Target: Molybdenum cofactor biosynthesis protein E, from bacteria. Its sequence: MYIEITGRPISLEDVLEKLDMRGLGGLVTFAGVARPTDAQGRPLSHLEYEAYTEMAYAEIEKLCREIEHRWGVTQIAVLHRVGRVEIGQPSVIIAVASTHRAEAFAACRYAIDTLKERVPIWKKEVPLLSKAPTLGV
Starting binder, a minibinder of 86 residues and the first baseline: MLIPKKFKGRDKKSGKELEGSLAYNPEPSDDDSNAFIQVIDAKTGEIVASLKAKSEEQQEKLKKLFEEAKESGDFSKLIEYVEKNQ

Nothing here has been measured in a lab: the structures are computed, and so is each verdict, which rests on how favourably a structure prediction model rates the interface.

Round 1: L2F + K6E

In the baseline, the binder's Leu2, in a loop near the start of the chain, packs against the target's Glu50, Ala51, Tyr52 and Trp122. Lys6, on the first strand, forms a salt bridge with the target's Glu54. Say we engineer L2F + K6E into the binder. Gain, loss, or no real change in predicted binding?

A large predicted loss, so the baseline stays. The model no longer settles on a confident placement, leaving no new contacts to read. A likely factor is charge: K6E puts a negative side chain where a positive one met Glu54. The round can't separate that from L2F.

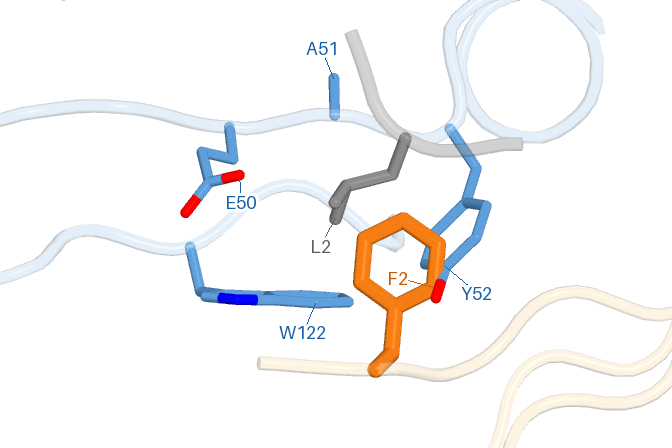
L2F with the variant laid onto the earlier pose: old side chain gray, new one orange, and the target's Glu50, Ala51, Tyr52 and Trp122 blue. The close-ups each come from a single predicted structure, whose polar contacts are dashed; a bond that most other predictions lack is treated as absent in the text.

Round 2: L2I + Q38H

Leu2 is back in its loop, packing as before. Gln38, on the third strand, packs on the target's Met55, and its side chain hydrogen-bonds to Met55's backbone and to Glu59. Would L2I + Q38H tighten or loosen the predicted grip on the target?

Neither, by the prediction; the baseline is kept. The binder shifts slightly. Ile2 still packs on Glu50 and Trp122 and adds a backbone hydrogen bond to Glu50, while His38 keeps its bond to Glu59 and also reaches Pro120. Elsewhere, Pro4, Ser21 and Ala23 let go of Met55. Probably these gains and losses roughly cancel.

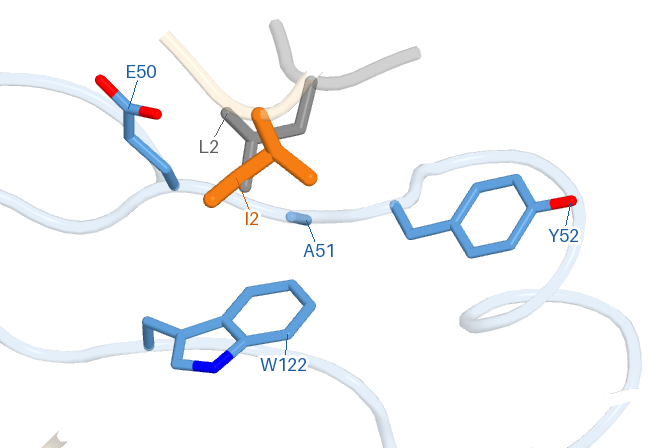
L2I beside the target's Glu50, Ala51, Tyr52 and Trp122.

Round 3: M1Y + S50K

Met1 only grazes the target's Thr53. Ser50, on the fourth strand, hydrogen-bonds to the target's Glu59. Characterise the predicted binding outcome of M1Y + S50K.

Badly impaired, according to the model, and the baseline is unchanged. No confident placement survives, so the contacts can't say why. Lysine might look like a natural partner for Glu59, but it is much larger than serine, and crowding is one possible cause. M1Y may contribute too.

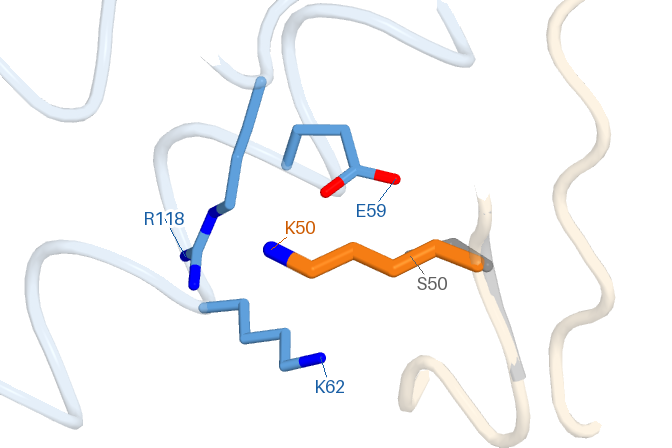
S50K, laid onto the earlier pose, with the target's Glu59, Lys62 and Arg118.

Round 4: A23V + P26A

Ala23, on the second strand, packs on the target's Tyr52 and Met55. Pro26, in the loop that follows, packs on Trp122. Say we engineer A23V + P26A. Gain, loss, or no real change in predicted binding?

A predicted loss, and the baseline stands. Val23 does add Trp122 to its contacts, but Ala26 has no steady contact at all. Nearby, Tyr24 loses its backbone hydrogen bond to Tyr52 and Asn25 comes away from Trp122. Alanine's smaller surface may explain the gap at 26, though the two substitutions aren't tested apart.

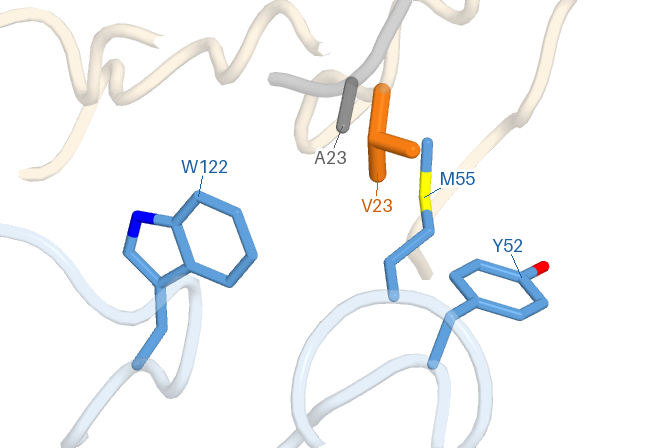
A23V with the target's Tyr52, Met55 and Trp122.

Round 5: Y24G + Q38W

Tyr24, on the second strand, offers a backbone hydrogen bond to the target's Tyr52. Gln38 holds Met55 and Glu59, as described in round 2. Would Y24G + Q38W tighten or loosen the predicted grip?

Loosen it, and by a lot, in the model's view; the baseline is retained. The binder has no confident placement. Tryptophan is far bulkier than glutamine and can't be expected to replace both of its hydrogen bonds, which may matter here, but Y24G changes at the same time.

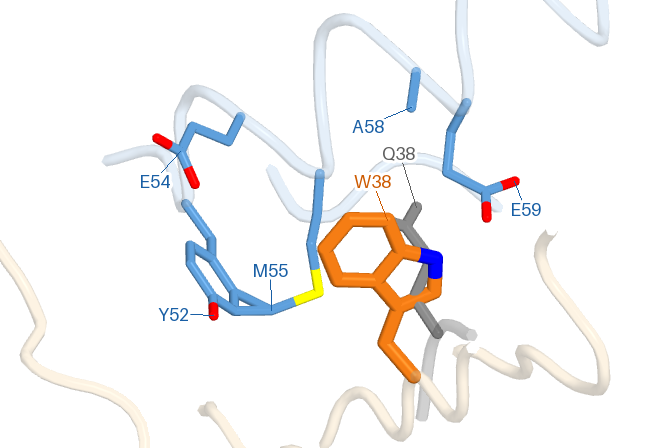
Q38W with the target's Tyr52, Glu54, Met55, Ala58 and Glu59.

Round 6: P4A + K52W

Pro4, on the first strand, packs on the target's Tyr52 and Met55. Lys52, on the fourth strand, just brushes Glu117. Characterise the predicted binding outcome of P4A + K52W.

Improved, by the prediction, so both substitutions are carried into a new baseline. Ala4 keeps Tyr52 but gives up Met55. Trp52 now packs across Arg118, Val119, Pro120 and Trp122. A broad aromatic side chain suits this largely nonpolar stretch, which plausibly outweighs the contacts lost elsewhere, though the pair was tested only together.

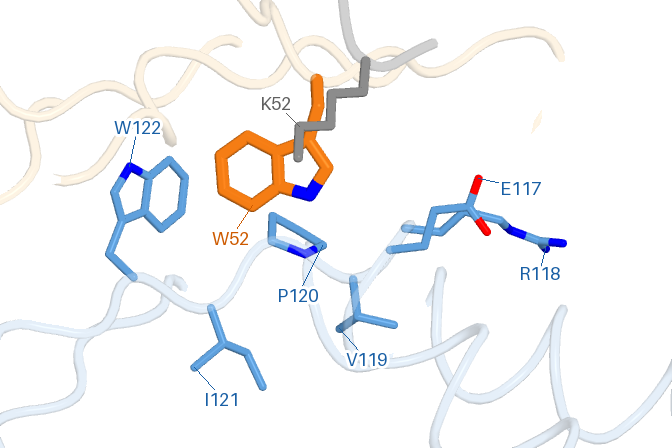
K52W with the target's Glu117, Arg118, Val119, Pro120, Ile121 and Trp122.

Round 7: L2M + K54L

Leu2 packs on the target's Glu50, Ala51, Tyr52 and Trp122. Lys54, in a loop just past the fourth strand, barely meets Glu117. Say we engineer L2M + K54L. Gain, loss, or no real change in predicted binding?

A large predicted loss; the baseline stays put. Yet Met2 still packs on Glu50, Tyr52 and Trp122 and has backbone hydrogen bonds to Glu50 and Tyr52. Leu54 has no steady contact. The listed contacts don't explain so big a drop.

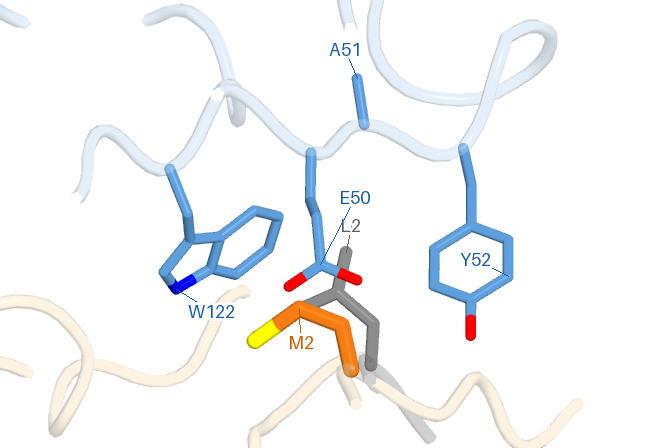
L2M with the target's Glu50, Ala51, Tyr52 and Trp122.

Round 8: Q38T

Gln38 returns, this time alone, with its packing on Met55 and its side-chain hydrogen bonds to Met55's backbone and to Glu59. Would Q38T tighten or loosen the predicted grip?

Loosen it greatly, the model says, so Gln38 remains in the baseline. No confident placement is found. Threonine is polar too, but shorter, and it probably can't reach everything glutamine does. With nothing else changed, the predicted loss belongs to this substitution.

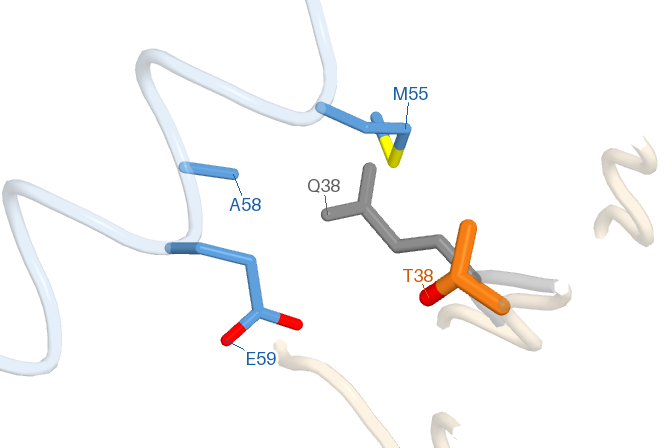
Q38T with the target's Met55, Ala58 and Glu59.

Round 9: I40K

Ile40, on the third strand, makes no steady contact with the target. Characterise the predicted binding outcome of I40K.

Improved, as modelled, and I40K joins the baseline. Lys40 only skims Glu54 and Ala58, so direct contact explains little. Its positive charge near the acidic Glu54 is a reasonable guess at the cause.

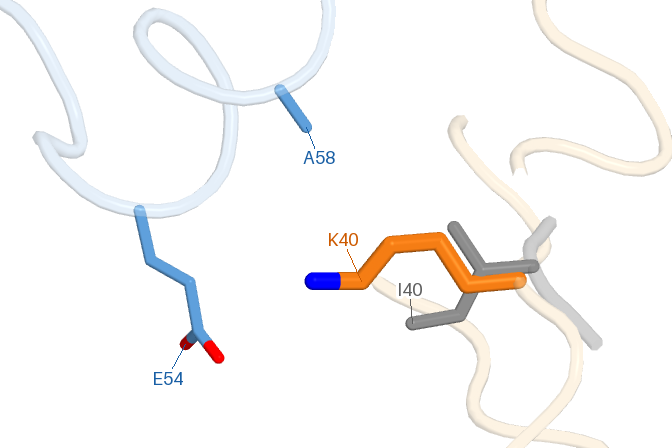
I40K with the target's Glu54 and Ala58.

Round 10: L2M + K54M

In the current baseline, Leu2 packs on the target's Glu50, Ala51 and Trp122, with a backbone hydrogen bond to Glu50. Lys54 has no steady contact. Say we engineer L2M + K54M. Gain, loss, or no real change in predicted binding?

Again a large predicted loss, and the baseline holds. Met2 keeps every one of those contacts and adds Tyr52, while Met54 touches nothing steadily. As in round 7, the contacts give no reason, and L2M comes with a lysine replaced at 54, so neither substitution can be singled out.

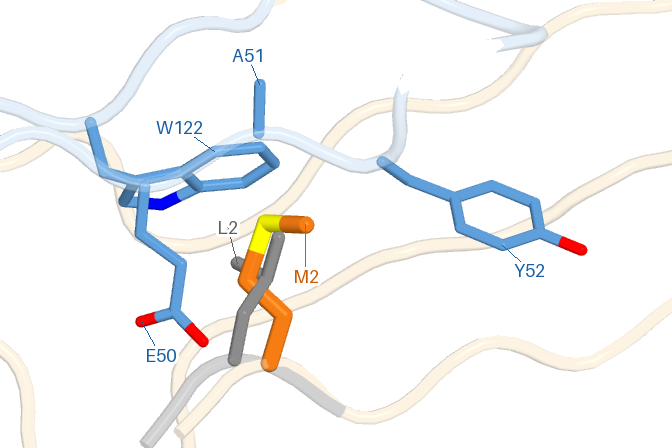
L2M in the newer baseline, with the target's Glu50, Ala51, Tyr52 and Trp122.

Round 11: Y24V + F36I

Tyr24 now only grazes the target's Trp122. Phe36, on the third strand, packs on Met55, Glu59, Pro120 and Trp122. Would Y24V + F36I tighten or loosen the predicted grip?

Loosen it severely, by the computed verdict; the baseline is unchanged. Ile36 trades Glu59 for Val119 and keeps the rest. The clearer damage is nearby: Trp52 loses Pro120 and Trp122, and Asn34 loses its backbone hydrogen bond to Trp122. Isoleucine's different shape may disturb these neighbours, but Y24V could share the blame.

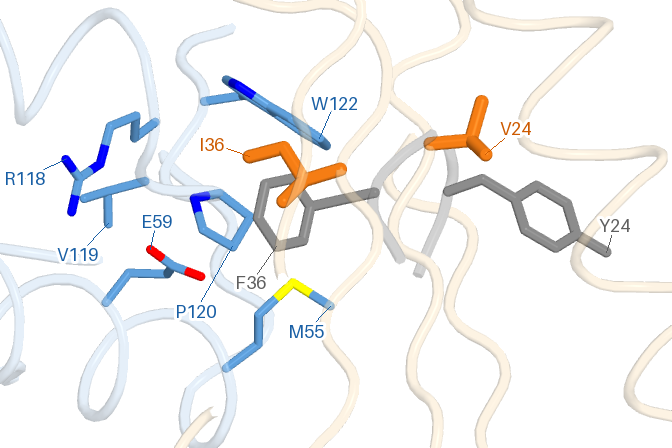
F36I and Y24V with the target's Met55, Glu59, Arg118, Val119, Pro120 and Trp122.

Round 12: W52Q

Trp52 packs on the target's Pro120 and Trp122. Characterise the predicted binding outcome of W52Q, made alone.

Strongly impaired, the model predicts, so Trp52 stays in the baseline. Gln52 merely skims Lys116, Glu117 and Arg118. Glutamine is polar and lacks the aromatic surface that covered Pro120 and Trp122, which likely accounts for the loss.

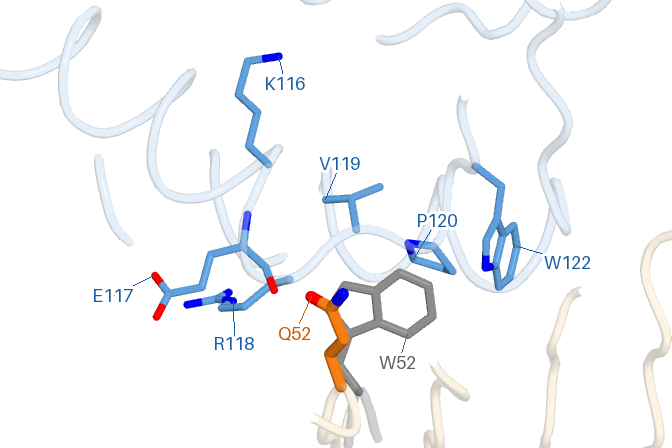
W52Q with the target's Lys116, Glu117, Arg118, Val119, Pro120 and Trp122.

Round 13: S21T + F75L

Ser21, on the second strand, lightly touches the target's Tyr52 and Met55. Phe75, on the second helix, has no steady contact. Say we engineer S21T + F75L. Gain, loss, or no real change in predicted binding?

A predicted gain, and both substitutions enter the baseline. Thr21 now packs properly on Tyr52 and Met55, perhaps thanks to its extra methyl group. Leu75 still stays clear of the target, though any effect it has through the binder's own fold isn't ruled out.

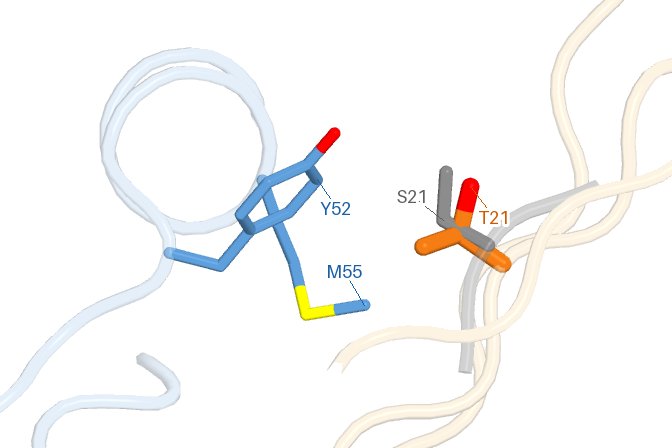
S21T with the target's Tyr52 and Met55.

Round 14: F36Y + I47N

Phe36 packs on the target's Met55, Glu59, Pro120 and Trp122. Ile47, in a loop, packs on Ala58, Glu59 and Lys62. Would F36Y + I47N tighten or loosen the predicted grip?

Loosen it sharply, the prediction says; the baseline remains. Tyr36 keeps all of Phe36's packing and even gains a hydrogen bond to Glu59. Asn47, however, only grazes Lys62, and Thr21 loses Tyr52 and Met55. Swapping a greasy side chain for a polar one at 47 is a plausible cause, but not an isolated one.

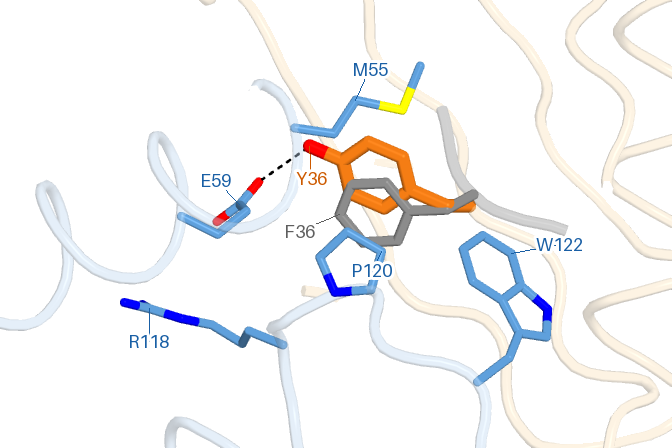
F36Y with the target's Met55, Glu59, Arg118, Pro120 and Trp122.

Round 15: T21R + Q38N

Thr21 packs on the target's Tyr52 and Met55. Gln38 has its usual packing and hydrogen bonds at Met55 and Glu59. Characterise the predicted binding outcome of T21R + Q38N.

Heavily impaired, in the model's estimate, so the baseline is kept. Oddly, Arg21 and Asn38 retain the same listed contacts as the residues they replace. The losses are in a loop, where Asp31 lets go of Lys124 and Glu125. Why that follows, the contacts don't show.

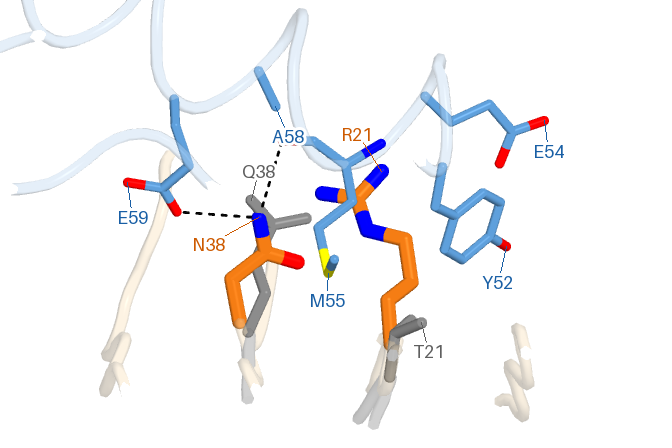
Q38N and T21R with the target's Tyr52, Glu54, Met55, Ala58 and Glu59.

Round 16: F36S

Phe36 is changed alone here, from the same packing on the target's Met55, Glu59, Pro120 and Trp122. Say we engineer F36S. Gain, loss, or no real change in predicted binding?

A predicted loss, though not among the largest, and Phe36 stays in the baseline. Ser36 still meets Met55 and Pro120 but not Glu59 or Trp122. Lys40 gains a salt bridge with Glu54, evidently not enough to compensate. Serine is small and polar, so it probably leaves nonpolar surface poorly covered.

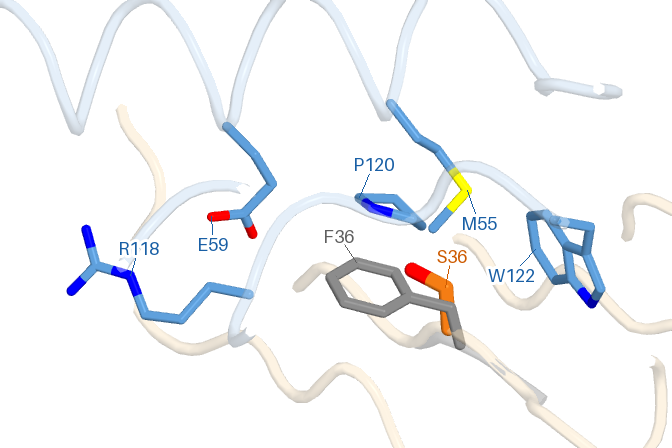
F36S with the target's Met55, Glu59, Arg118, Pro120 and Trp122.

Round 17: D31P + W52K

Asp31, in a loop, packs on the target's Lys124, and its side chain hydrogen-bonds to Glu125's backbone. Trp52 packs on Arg118 through Trp122, with side-chain hydrogen bonds to the backbones of Glu117 and Val119. Would D31P + W52K tighten or loosen the predicted grip?

Loosen it, again by a wide margin in the model; the baseline stands. Pro31 has no steady contact, and Lys52 keeps only a side-chain hydrogen bond to Lys116's backbone. Losing the aromatic surface at 52 fits the result of W52Q, but D31P may add to the damage.

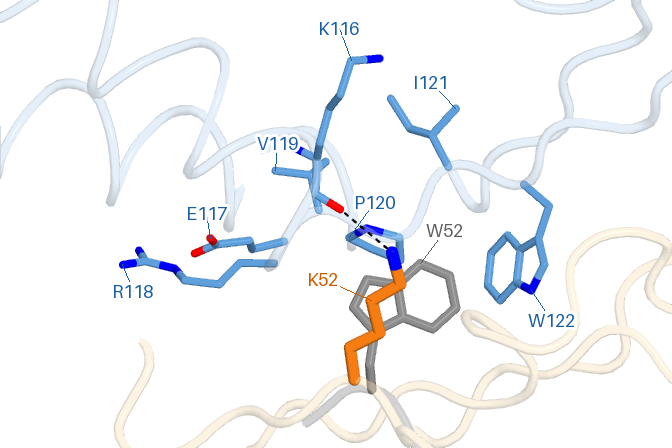
W52K with the target's Lys116, Glu117, Arg118, Val119, Pro120, Ile121 and Trp122.

Round 18: L2D

Leu2 packs on the target's Glu50, Ala51, Tyr52 and Trp122, with a backbone hydrogen bond to Glu50. Characterise the predicted binding outcome of L2D, made alone.

Greatly impaired, by the computed verdict, and Leu2 is retained. Asp2 loses the packing and sits near Glu50, like charge facing like. A new salt bridge from the binder's Glu27 to Lys124 doesn't make up for it. Repulsion and lost nonpolar contact probably both count.

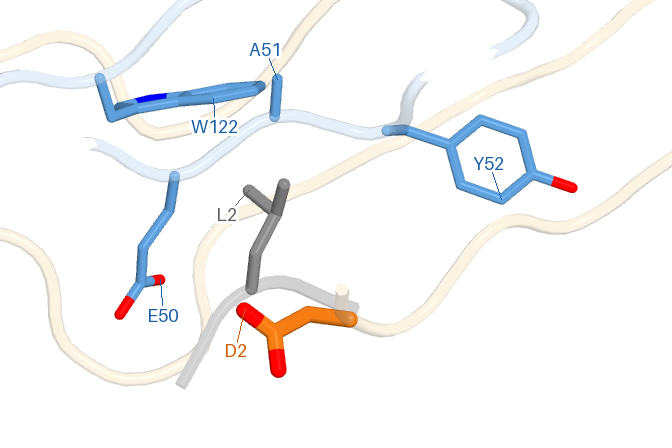
L2D with the target's Glu50, Ala51, Tyr52 and Trp122.

What the target wants

The best design is the baseline set in round 13, carrying P4A, K52W, I40K, S21T and F75L. It is predicted to bind far better than the starting binder. Its sequence: MLIAKKFKGRDKKSGKELEGTLAYNPEPSDDDSNAFIQVKDAKTGEIVASLWAKSEEQQEKLKKLFEEAKESGDLSKLIEYVEKNQ

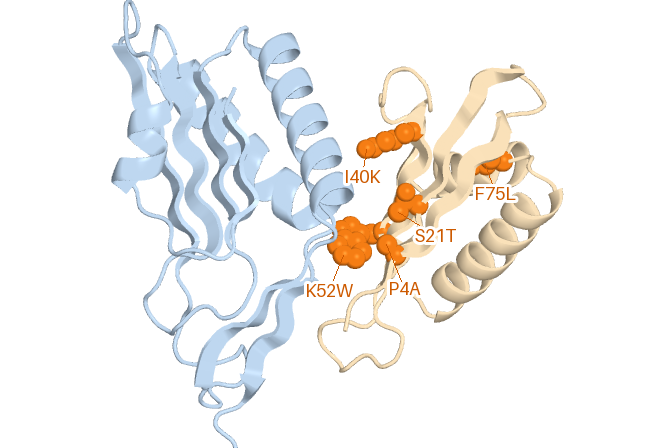
The whole complex, target pale blue and binder pale orange, with the side chains that differ from the start as orange spheres.

The predictions favor covering the target's nonpolar patch, from Val119 to Trp122 along with Tyr52 and Met55. Position 52 of the binder wants a large aromatic: tryptophan arrives with a gain, and glutamine alone costs a great deal. Position 36 wants phenylalanine, since serine alone is worse; isoleucine and tyrosine also fare badly, but only in company. Position 2 wants a nonpolar side chain and above all no negative charge beside Glu50. Leucine is the safest choice there; isoleucine holds level in its one pairing, while the phenylalanine and methionine pairings lose heavily without showing which partner is at fault.

Position 38 wants glutamine, which serves Met55 and Glu59 together. Threonine alone fails badly in the model, and histidine is tolerated in one pairing. Near the target's acidic Glu54, positive charge is favored: lysine at 40 helps by itself, and Lys6 keeps its salt bridge, though K6E was tried only alongside L2F. Threonine at 21 looks useful, with its credit shared with F75L.

Ile47, Ser50 and Asp31 also make contacts worth keeping, on weaker evidence, because each was changed only with a partner. Finally, kept contacts are no guarantee: several substitutions that preserve them are still predicted to bind much worse.